# Mutating an antibody Fv against a bacterial metallo-endopeptidase domain

An asparagine, whose amide can both donate and accept hydrogen bonds, sits on one of the target's helices near a valine, a tyrosine and an arginine. The target is a lysine-specific metallo-endopeptidase domain-containing protein from Pseudomonadota, possibly represented here by a single domain. The binder is an antibody Fv. All structures and binding outcomes below are computed predictions, not experimental measurements.

Target sequence: MRWARQRAIWIAKNIPSADVYFRNITAGSRSLTALLADSNIWVNFHATLNDFGVTPGAAGFATECAIGPSAFRIGRWTVLATLIHELAHCNGAPGGASTAAEDALPHCGLGTLTEFRTGVDDPHSPYTPGLSG

Starting Fv: VH: DVQLQESGPSLVKPSQTLSLTCSVTGDLRRVNALSWIRKFPGNRLEYMGYVVYNGDTFYNPSLKSRISITRDTSKNQYYLDLNSVTTEDTATYYCANLLLEYWGQGTLVTVSA VL: DIVLTQSPATLSVTPGNSVSLSCRASQSVGFQLHWYQQKSHESPRLLIKYISKRDSGIPSRFRGRGRGTRFRLSINSVETEDFGMYFCQQSFGEPRTFGGGTKLEIK

Folding the sequences together gives this model.
């Protein structure tokens, strides 16, 4: 979890498209930089979650989200991708048929969660060379 | 679900300011930032810049101090001002959302004496 | 600026045949490569976003692929409605840039 948060901070600092996308998800949305700096947003582990992550509650903004064990089993890049996806939901990205949260990933220099769901967590797969771990 | 429409003069004289308006109707939540793009004769497209809902802007360096993109949140309108135009600024001008998913119909602006 | 080079500039095809359009970036754009169609007297229309994801309502005969700096748009069994200009566009770098376009015309 700490590694994923550190990488997300690096992305926000070094990949300008990330903050632009996050700031523009919906009215009132904040940059990825601002979300990562907000101590009131809680990212929890959810031991029984069957998906990579969840942002519970009503549509719109949230202050809590969770990441499940399946993301951790695949690897740290999948945990990072899940973190960014769920932060987009905390920032107002709608669920359901919308791709707004998934589309945050390419703006952060990553592949989509669909790509990670094939069970590949290759540290040499991330898009940007500076994001290697 | 969302509609964008450009308006403004179709003829502008050299050295004047080109001023266009983009009006947004429908689901306004899908347009939180507004881009301007132009298409020159010969089918070359140029991304001009954007304004986000908080007023921050990005401008293509090729346009530098000549361009201004602004918004009026009370009217759901966005504005393009391009100063000191020449005949090389003759183009069809489009507004679109930030991700270029929704485009206006475009308006041809001719710069001629 | 990130330069997108499209080839060929013009592609003549008989309806029913398949074509492939090329887009090369001067540096890597990751997954932030998109394809647009523009027919005469119309606005650009988003076809493919993020290399390979068709936009809503886009027929399955349109397929995108590529990685890094090399991208292709395929149109299987071209229909008469498909003739027009095709542009690639990158959103990785600022300014965002378009390719020079490929004109798809009837043979």
């Amino acid at each position: 979890m700490r590694w994923a948060r550190q990488r997300a901070i690096w992305i926000a600092k070094n990949i300008p498209s990330a903050d632009v996308y996050f700031r523009n998800i919906t009215a009132g949305s904040r940059s990825l930089t601002a979300l990562l700096a907000d101590s009131n947003i809680w990212v929890n582990f959810h031991a029984t979650l069957n998906d990579f992550g969840v942002t519970p509650g009503a549509a719109g903004f949230a202050t809590e989200c969770a990441i499940g064990p399946s993301a951790f089993r695949i690897g740290r890049w999948t945990v990072l991708a899940t973190l960014i996806h769920e932060l987009a939901h905390c920032n107002g990205a709608p669920g359901g048929a919308s791709t707004a949260a998934e589309d945050a990933l390419p703006h952060c220099g990553l592949g989509t969660l669909t790509e990670f769901r094939t069970g590949v967590d290759d540290p040499h797969s991330p898009y940007t060379p500076g994001l290697s771990g | 679900d969302v509609q964008l429409q450009e308006s403004g003069p179709s003829l502008v004289k050299p050295s004047q300011t080109l001023s266009l308006t983009c009006s947004v109707t429908g689901d306004l939540r899908r347009v939180n930032a507004l881009s301007w793009i132009r298409k020159f004769p010969g089918n070359r497209l140029e991304y001009m810049g954007y304004v986000v809902y908080n007023g921050d802007t990005f401008y293509n360096p090729s346009l530098k101090s000549r361009i201004s993109i602004t918004r009026d949140t009370s009217k759901n309108q966005y504005y393009l001002d391009l100063n000191s135009v020449t005949t090389e600024d003759t183009a069809t001008y489009y507004c679109a959302n930030l991700l270029l998913e929704y485009w206006g119909q475009g308006t041809l602006v001719t710069v001629s004496a | 600026d990130i330069v997108l080079t499209q080839s060929p500039a013009t592609l003549s095809v008989t309806p029913g045949n398949s074509v492939s359009l090329s887009c090369r970036a001067s540096q890597s754009v990751g997954f932030q490569l998109h394809w647009y169609q523009q027919k005469s007297h119309e606005s650009p229309r988003l076809l493919i976003k993020y290399i390979s994801k068709r936009d809503s309502g886009i027929p399955s005969r349109f397929r995108g692929r590529g990685r890094g700096t090399r991208f292709r748009l395929s149109i299987n069994s071209v229909e008469t409605e498909d003739f027009g200009m095709y542009f690639c566009q990158q959103s990785f770098g600022e300014p965002r840039t378009f390719g020079g376009g490929t004109k798809l015309e009837i043979k």

Numbering is sequential along each chain and follows no antibody scheme. Each trial mutates the baseline, meaning the best design so far, and is compared with it. The first baseline is the starting Fv, which has no reliably modelled position on the target.

## Trial 1: heavy-chain Arg29Leu/Leu99Tyr, light-chain Lys49Glu

Once heavy-chain Arg29Leu/Leu99Tyr and light-chain Lys49Glu are in place, the Fv is predicted to bind more loosely. CDR-H1 loses a positive charge, CDR-H3 gains an aromatic ring, and a framework charge is reversed. Neither design docks convincingly, so contacts cannot explain the loss. The baseline stays.

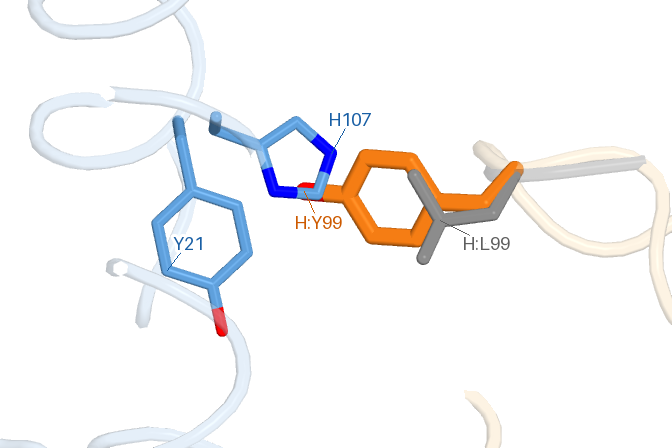
Heavy-chain Leu99Tyr with target Tyr21 and His107, the old binder overlaid on the new pose; close-ups show old side chains in gray, new ones in orange and target residues in blue. Dashes in these pictures mark polar contacts in a single prediction; the text follows the consensus of the predictions, so the two can differ.

## Trial 2: heavy-chain Tyr50Phe, light-chain Gly30Phe/Phe31Lys

Flag on heavy-chain Tyr50Phe with light-chain Gly30Phe/Phe31Lys: predicted affinity loss. CDR-H2 gives up a hydroxyl, while in CDR-L1 a ring replaces a flexible glycine and a charge replaces the neighboring ring. The placement remains uncertain, and the three effects cannot be separated. All are dropped.

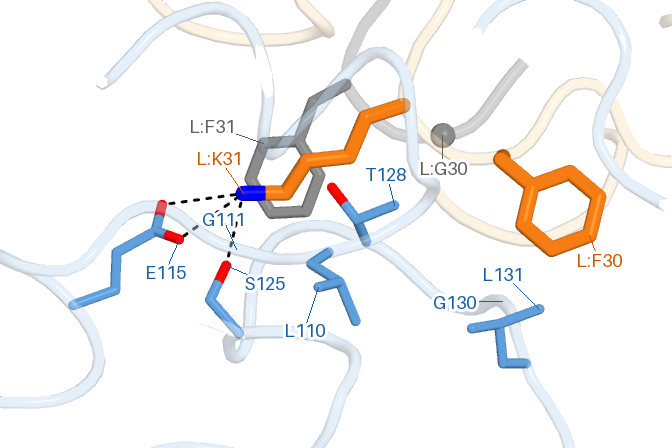
Light-chain Gly30Phe/Phe31Lys, with target residues including Leu110, Gly111 and Glu115.

## Trial 3: light-chain Lys49Leu

The light-chain Lys49Leu variant is expected to bind less strongly. A hydrophobic side chain takes the place of the framework lysine just before CDR-L2. No dependable pose emerges to show why this hurts, and the lysine is retained.

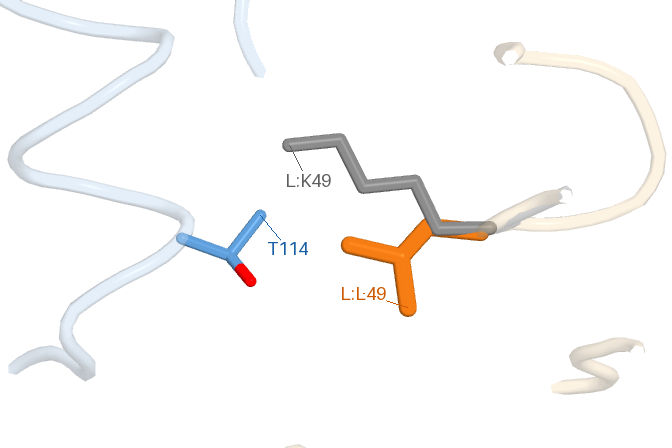
Light-chain Lys49Leu with target Thr114, the old binder overlaid on the new pose.

## Trial 4: heavy-chain Leu99Phe, light-chain Lys49Ser/Phe92Leu

If the Fv undergoes heavy-chain Leu99Phe and light-chain Lys49Ser/Phe92Leu, its complex is predicted to form less readily. CDR-H3 gains a ring, CDR-L3 loses one, and the framework lysine becomes small and polar. Every variant lacking light-chain Lys49 has fared worse, though only the leucine isolates that position. The docking is still unresolved, and the baseline stands.

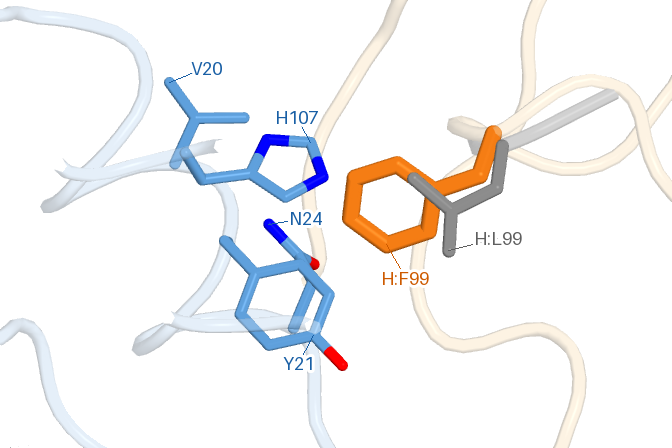
Heavy-chain Leu99Phe with target Val20, Tyr21, Asn24 and His107.

## Trial 5: light-chain Tyr50Glu

The Fv is changed by light-chain Tyr50Glu, and what follows for modelled binding is impairment. This CDR-L2 position trades a broad aromatic face for a carboxylate, which is costly to shield from water. That may account for the loss, but there are no trustworthy contacts to check. The tyrosine stays.

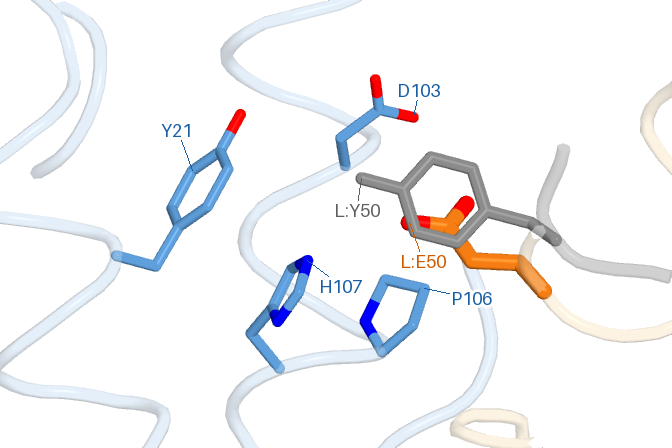
Light-chain Tyr50Glu with target Tyr21, Asp103, Pro106 and His107.

## Trial 6: heavy-chain Tyr50Val

The heavy-chain Tyr50Val variant is set against the baseline, and its predicted binding is inferior. Valine keeps this CDR-H2 position hydrophobic but lacks the ring, reach and hydroxyl of tyrosine. Without a settled pose, it is unclear which matters. The mutation is discarded.

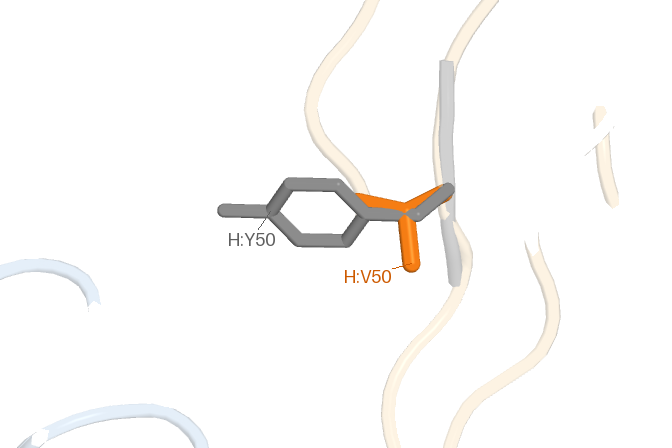
Heavy-chain Tyr50Val, the old binder overlaid on the new pose, with no target residue near enough to draw.

## Trial 7: light-chain Lys53Glu

Once light-chain Lys53Glu is introduced, the Fv is expected to hold the target more loosely. The mutation turns a positive charge in CDR-L2 negative, which would be unfavorable near acidic target residues. This is only a guess while the placement is uncertain. The baseline is still the starting Fv.

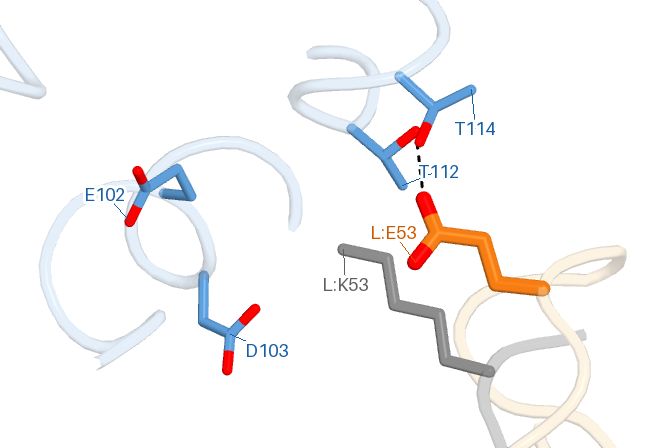
Light-chain Lys53Glu with target Glu102, Asp103, Thr112 and Thr114.

## Trial 8: light-chain Gln32Leu

Flag on light-chain Gln32Leu: predicted affinity gain. The glutamine in CDR-L1 had no assignable contacts, but the Fv now docks credibly, with the leucine resting against Pro106 and His107 on a target helix. Those rings offer a surface that plausibly suits a hydrocarbon better than an amide needing hydrogen-bond partners. This variant becomes the baseline.

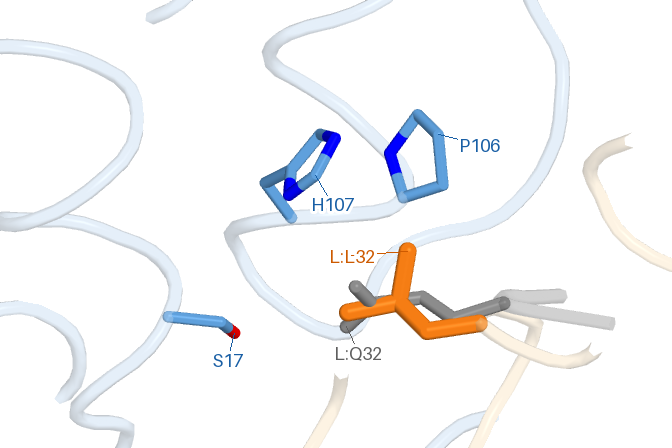
Light-chain Gln32Leu with target Ser17, Pro106 and His107.

## Trial 9: heavy-chain Tyr50Lys

The heavy-chain Tyr50Lys variant is predicted to bind far less strongly. In the baseline, this tyrosine only grazes target Val20 and Arg23, yet with lysine the Fv loses its defined placement. Repulsion from Arg23 is conceivable, but would not explain the earlier loss with neutral valine. Tyrosine is kept.

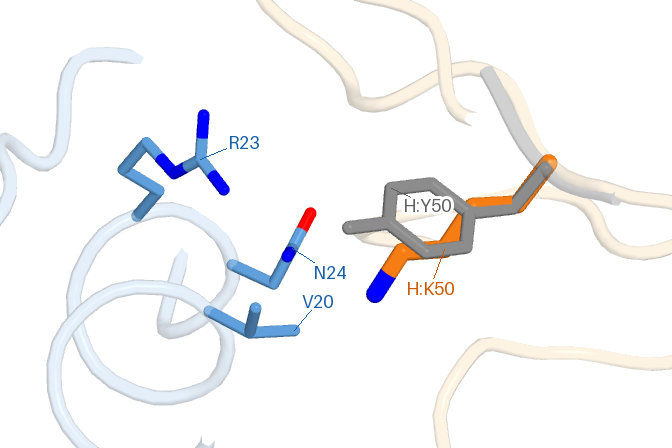
Heavy-chain Tyr50Lys overlaid on the baseline pose, with target Val20, Arg23 and Asn24.

## Trial 10: heavy-chain Leu98Glu

If the Fv undergoes heavy-chain Leu98Glu, the complex is expected to form much less readily. The CDR-H3 leucine lies against target Asn24, whereas the glutamate variant has no reliable pose. A likely reading is that a snug contact with a neutral residue cannot repay the cost of stripping water from a charge. The baseline is unchanged.

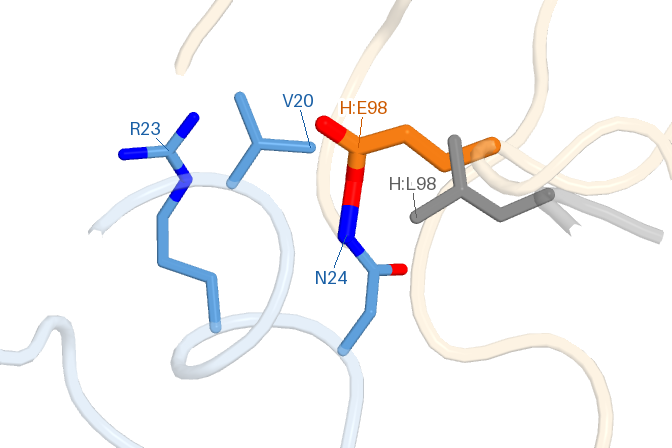
Heavy-chain Leu98Glu with target Val20, Arg23 and Asn24.

## Trial 11: heavy-chain Tyr50Glu

The Fv is changed by heavy-chain Tyr50Glu, and the modelled result is severe impairment of binding. Glutamate could in principle pair with target Arg23, which the tyrosine brushes along with Val20, but the docking becomes uncertain instead. Both charges and valine have now fared worse here, suggesting that tyrosine's shape or hydroxyl matters more than its slight contacts imply. It remains in place.

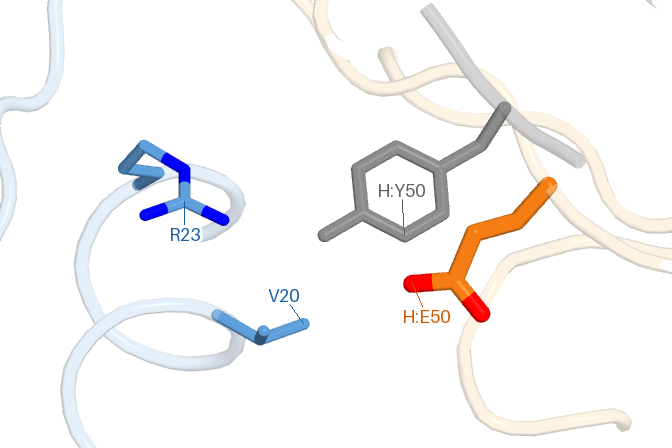
Heavy-chain Tyr50Glu with target Val20 and Arg23.

## Trial 12: heavy-chain Ala33Ser

The heavy-chain Ala33Ser variant is compared with the baseline, and its predicted binding is superior. The CDR-H1 alanine simply rests against target Asn24, while the serine hydrogen-bonds to it. Adjacent heavy-chain Asn32 loses its packing on the same residue. The hydroxyl seems to outweigh that by giving the amide a partner with little added bulk. Ala33Ser joins light-chain Gln32Leu in the baseline.

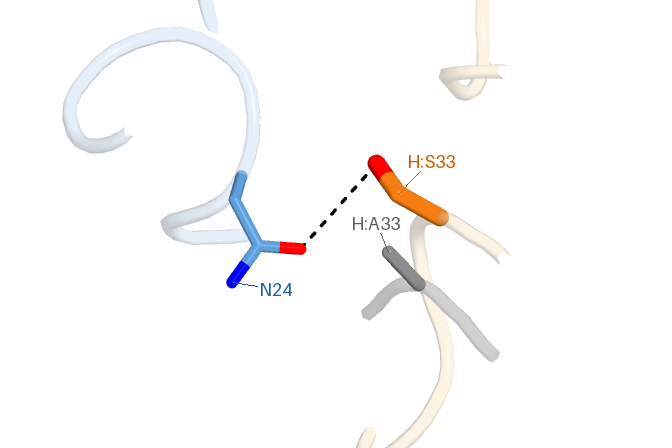
Heavy-chain Ala33Ser with target Asn24.

## Trial 13: heavy-chain Leu98Phe

Once heavy-chain Leu98Phe is made, the Fv is predicted to bind about as before. Leucine in the current baseline covers target Val20 and Asn24, and phenylalanine covers the same pair. Elsewhere, the salt bridge from light-chain Lys53 to target Asp103 disappears. The position apparently accepts either large hydrophobic side chain. With no clear gain, the baseline keeps leucine.

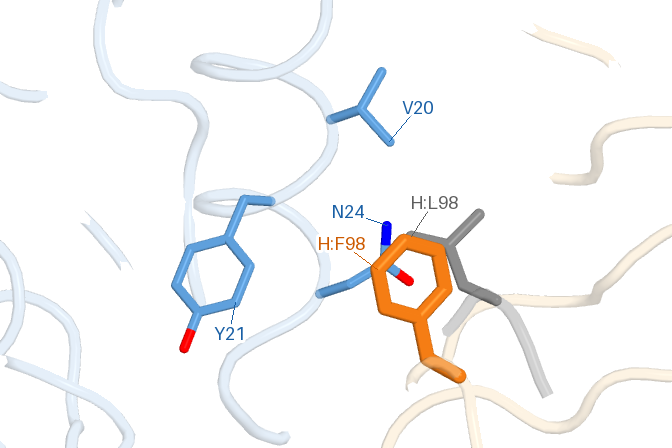
Heavy-chain Leu98Phe with target Val20, Tyr21 and Asn24.

## Trial 14: heavy-chain Leu98Gln, light-chain Ser91Thr/Phe92Ser

Flag on heavy-chain Leu98Gln with light-chain Ser91Thr/Phe92Ser: predicted affinity loss. The pose shifts, and the glutamine keeps leucine's contact with target Asn24 but not Val20. In CDR-L3, Thr91 skims target Ser17 and His107 as serine did. Ser92 keeps phenylalanine's faint contact with target Ser17 and loses the one with Ile15. Reduced hydrophobic contact is a plausible cause, though no single mutation can be blamed. None is kept.

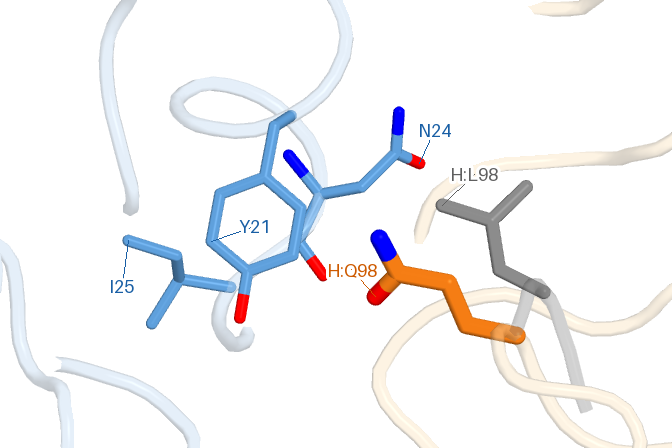
Heavy-chain Leu98Gln with target Tyr21, Asn24 and Ile25, the old binder overlaid on the new pose.

## Trial 15: heavy-chain Asp56Ile/Leu98Val, light-chain Phe31Arg

The variant with heavy-chain Asp56Ile/Leu98Val and light-chain Phe31Arg is expected to bind far less strongly. In the baseline, heavy-chain Asp56 in CDR-H2 forms a salt bridge with target Arg23, and heavy-chain Leu98 meets Val20 and Asn24. Light-chain Phe31 in CDR-L1 lies against target Pro106, Gly111 and Tyr127. Isoleucine cannot form the bridge, valine has less reach, and arginine brings charge to an uncharged patch. Any of these could explain why no credible pose survives. The baseline holds.

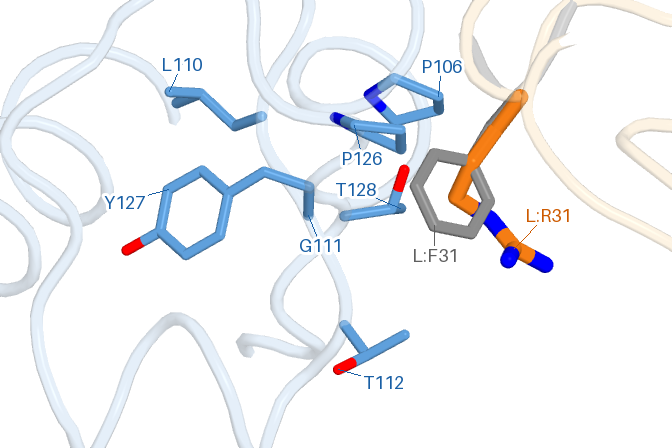
Light-chain Phe31Arg overlaid on the baseline pose, with target residues including Pro106, Gly111 and Tyr127.

## Trial 16: heavy-chain Val52Asn/Leu98Phe, light-chain Phe92Tyr

If the Fv undergoes heavy-chain Val52Asn/Leu98Phe and light-chain Phe92Tyr, its complex is predicted to form much more readily. In CDR-H2, valine had no consistent target contact, while Asn52 hydrogen-bonds to target Asn24. Heavy-chain Phe98 adds target Tyr21 to the Val20 and Asn24 contacts of leucine. Light-chain Tyr92 settles against target Pro16, where phenylalanine only brushed Ile15 and Ser17.

Unmutated residues respond too. Heavy-chain Tyr50 now packs against and hydrogen-bonds to target Asn24, and heavy-chain Tyr53 reaches Thr26. Light-chain Tyr50 loses a hydrogen bond to target His107, and light-chain Lys53 loses its salt bridge to Asp103.

A fuller enclosure of Asn24 may drive the gain. Leu98Phe alone made little difference, and the other two mutations are not tested singly, so credit belongs to the set. All three are carried forward.

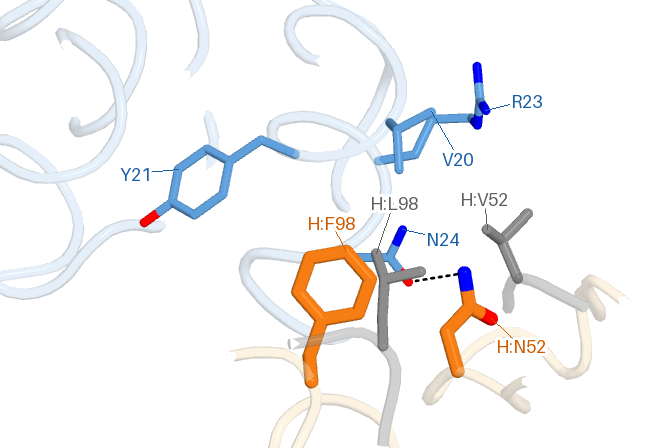
Heavy-chain Val52Asn/Leu98Phe with target Val20, Tyr21, Arg23 and Asn24.

## The resulting design

The best design overall carries heavy-chain Ala33Ser/Val52Asn/Leu98Phe and light-chain Gln32Leu/Phe92Tyr. Its predicted binding is far better than that of the starting Fv, and its interface is modelled with moderate confidence.

Final Fv: VH: DVQLQESGPSLVKPSQTLSLTCSVTGDLRRVNSLSWIRKFPGNRLEYMGYVNYNGDTFYNPSLKSRISITRDTSKNQYYLDLNSVTTEDTATYYCANFLLEYWGQGTLVTVSA VL: DIVLTQSPATLSVTPGNSVSLSCRASQSVGFLLHWYQQKSHESPRLLIKYISKRDSGIPSRFRGRGRGTRFRLSINSVETEDFGMYFCQQSYGEPRTFGGGTKLEIK

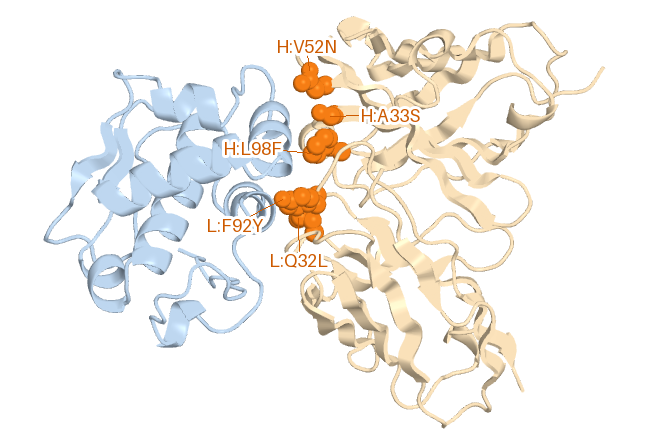
The whole final complex, with the target in pale blue, the binder in pale orange and side chains that differ from the start as orange spheres.

## What this target wants from a binder

The predictions favor neutral hydrogen-bonding partners around target Asn24, supplied by heavy-chain Ser33, Tyr50 and Asn52. Beside them, they favor a large hydrophobic residue at heavy-chain position 98, where phenylalanine covers target Val20, Tyr21 and Asn24. Heavy-chain Leu99 and light-chain Tyr92 extend the packing to Tyr21 and Pro16, respectively. On the following target loop, heavy-chain Tyr53 meets Thr26 and Ala27, and heavy-chain Asn54 hydrogen-bonds to the Gly28 backbone.

At the second patch, the models favor hydrophobic and aromatic side chains. Light-chain Leu32 and Tyr50 cover target Pro106 and His107, with the tyrosine also hydrogen-bonding to Asp103. Light-chain Phe31 lies against target Gly109, Leu110, Gly111 and Pro126, while light-chain framework Arg67 hydrogen-bonds to the His124 backbone.

The predictions disfavor either charge or valine at heavy-chain position 50, and glutamate at heavy-chain 98 or light-chain 50. Replacing light-chain Lys49 or Lys53 also looks unfavorable, though that evidence comes from uncertain poses. Heavy-chain Glu101 remains close to the like-charged target Asp103, a possible liability that no trial tests.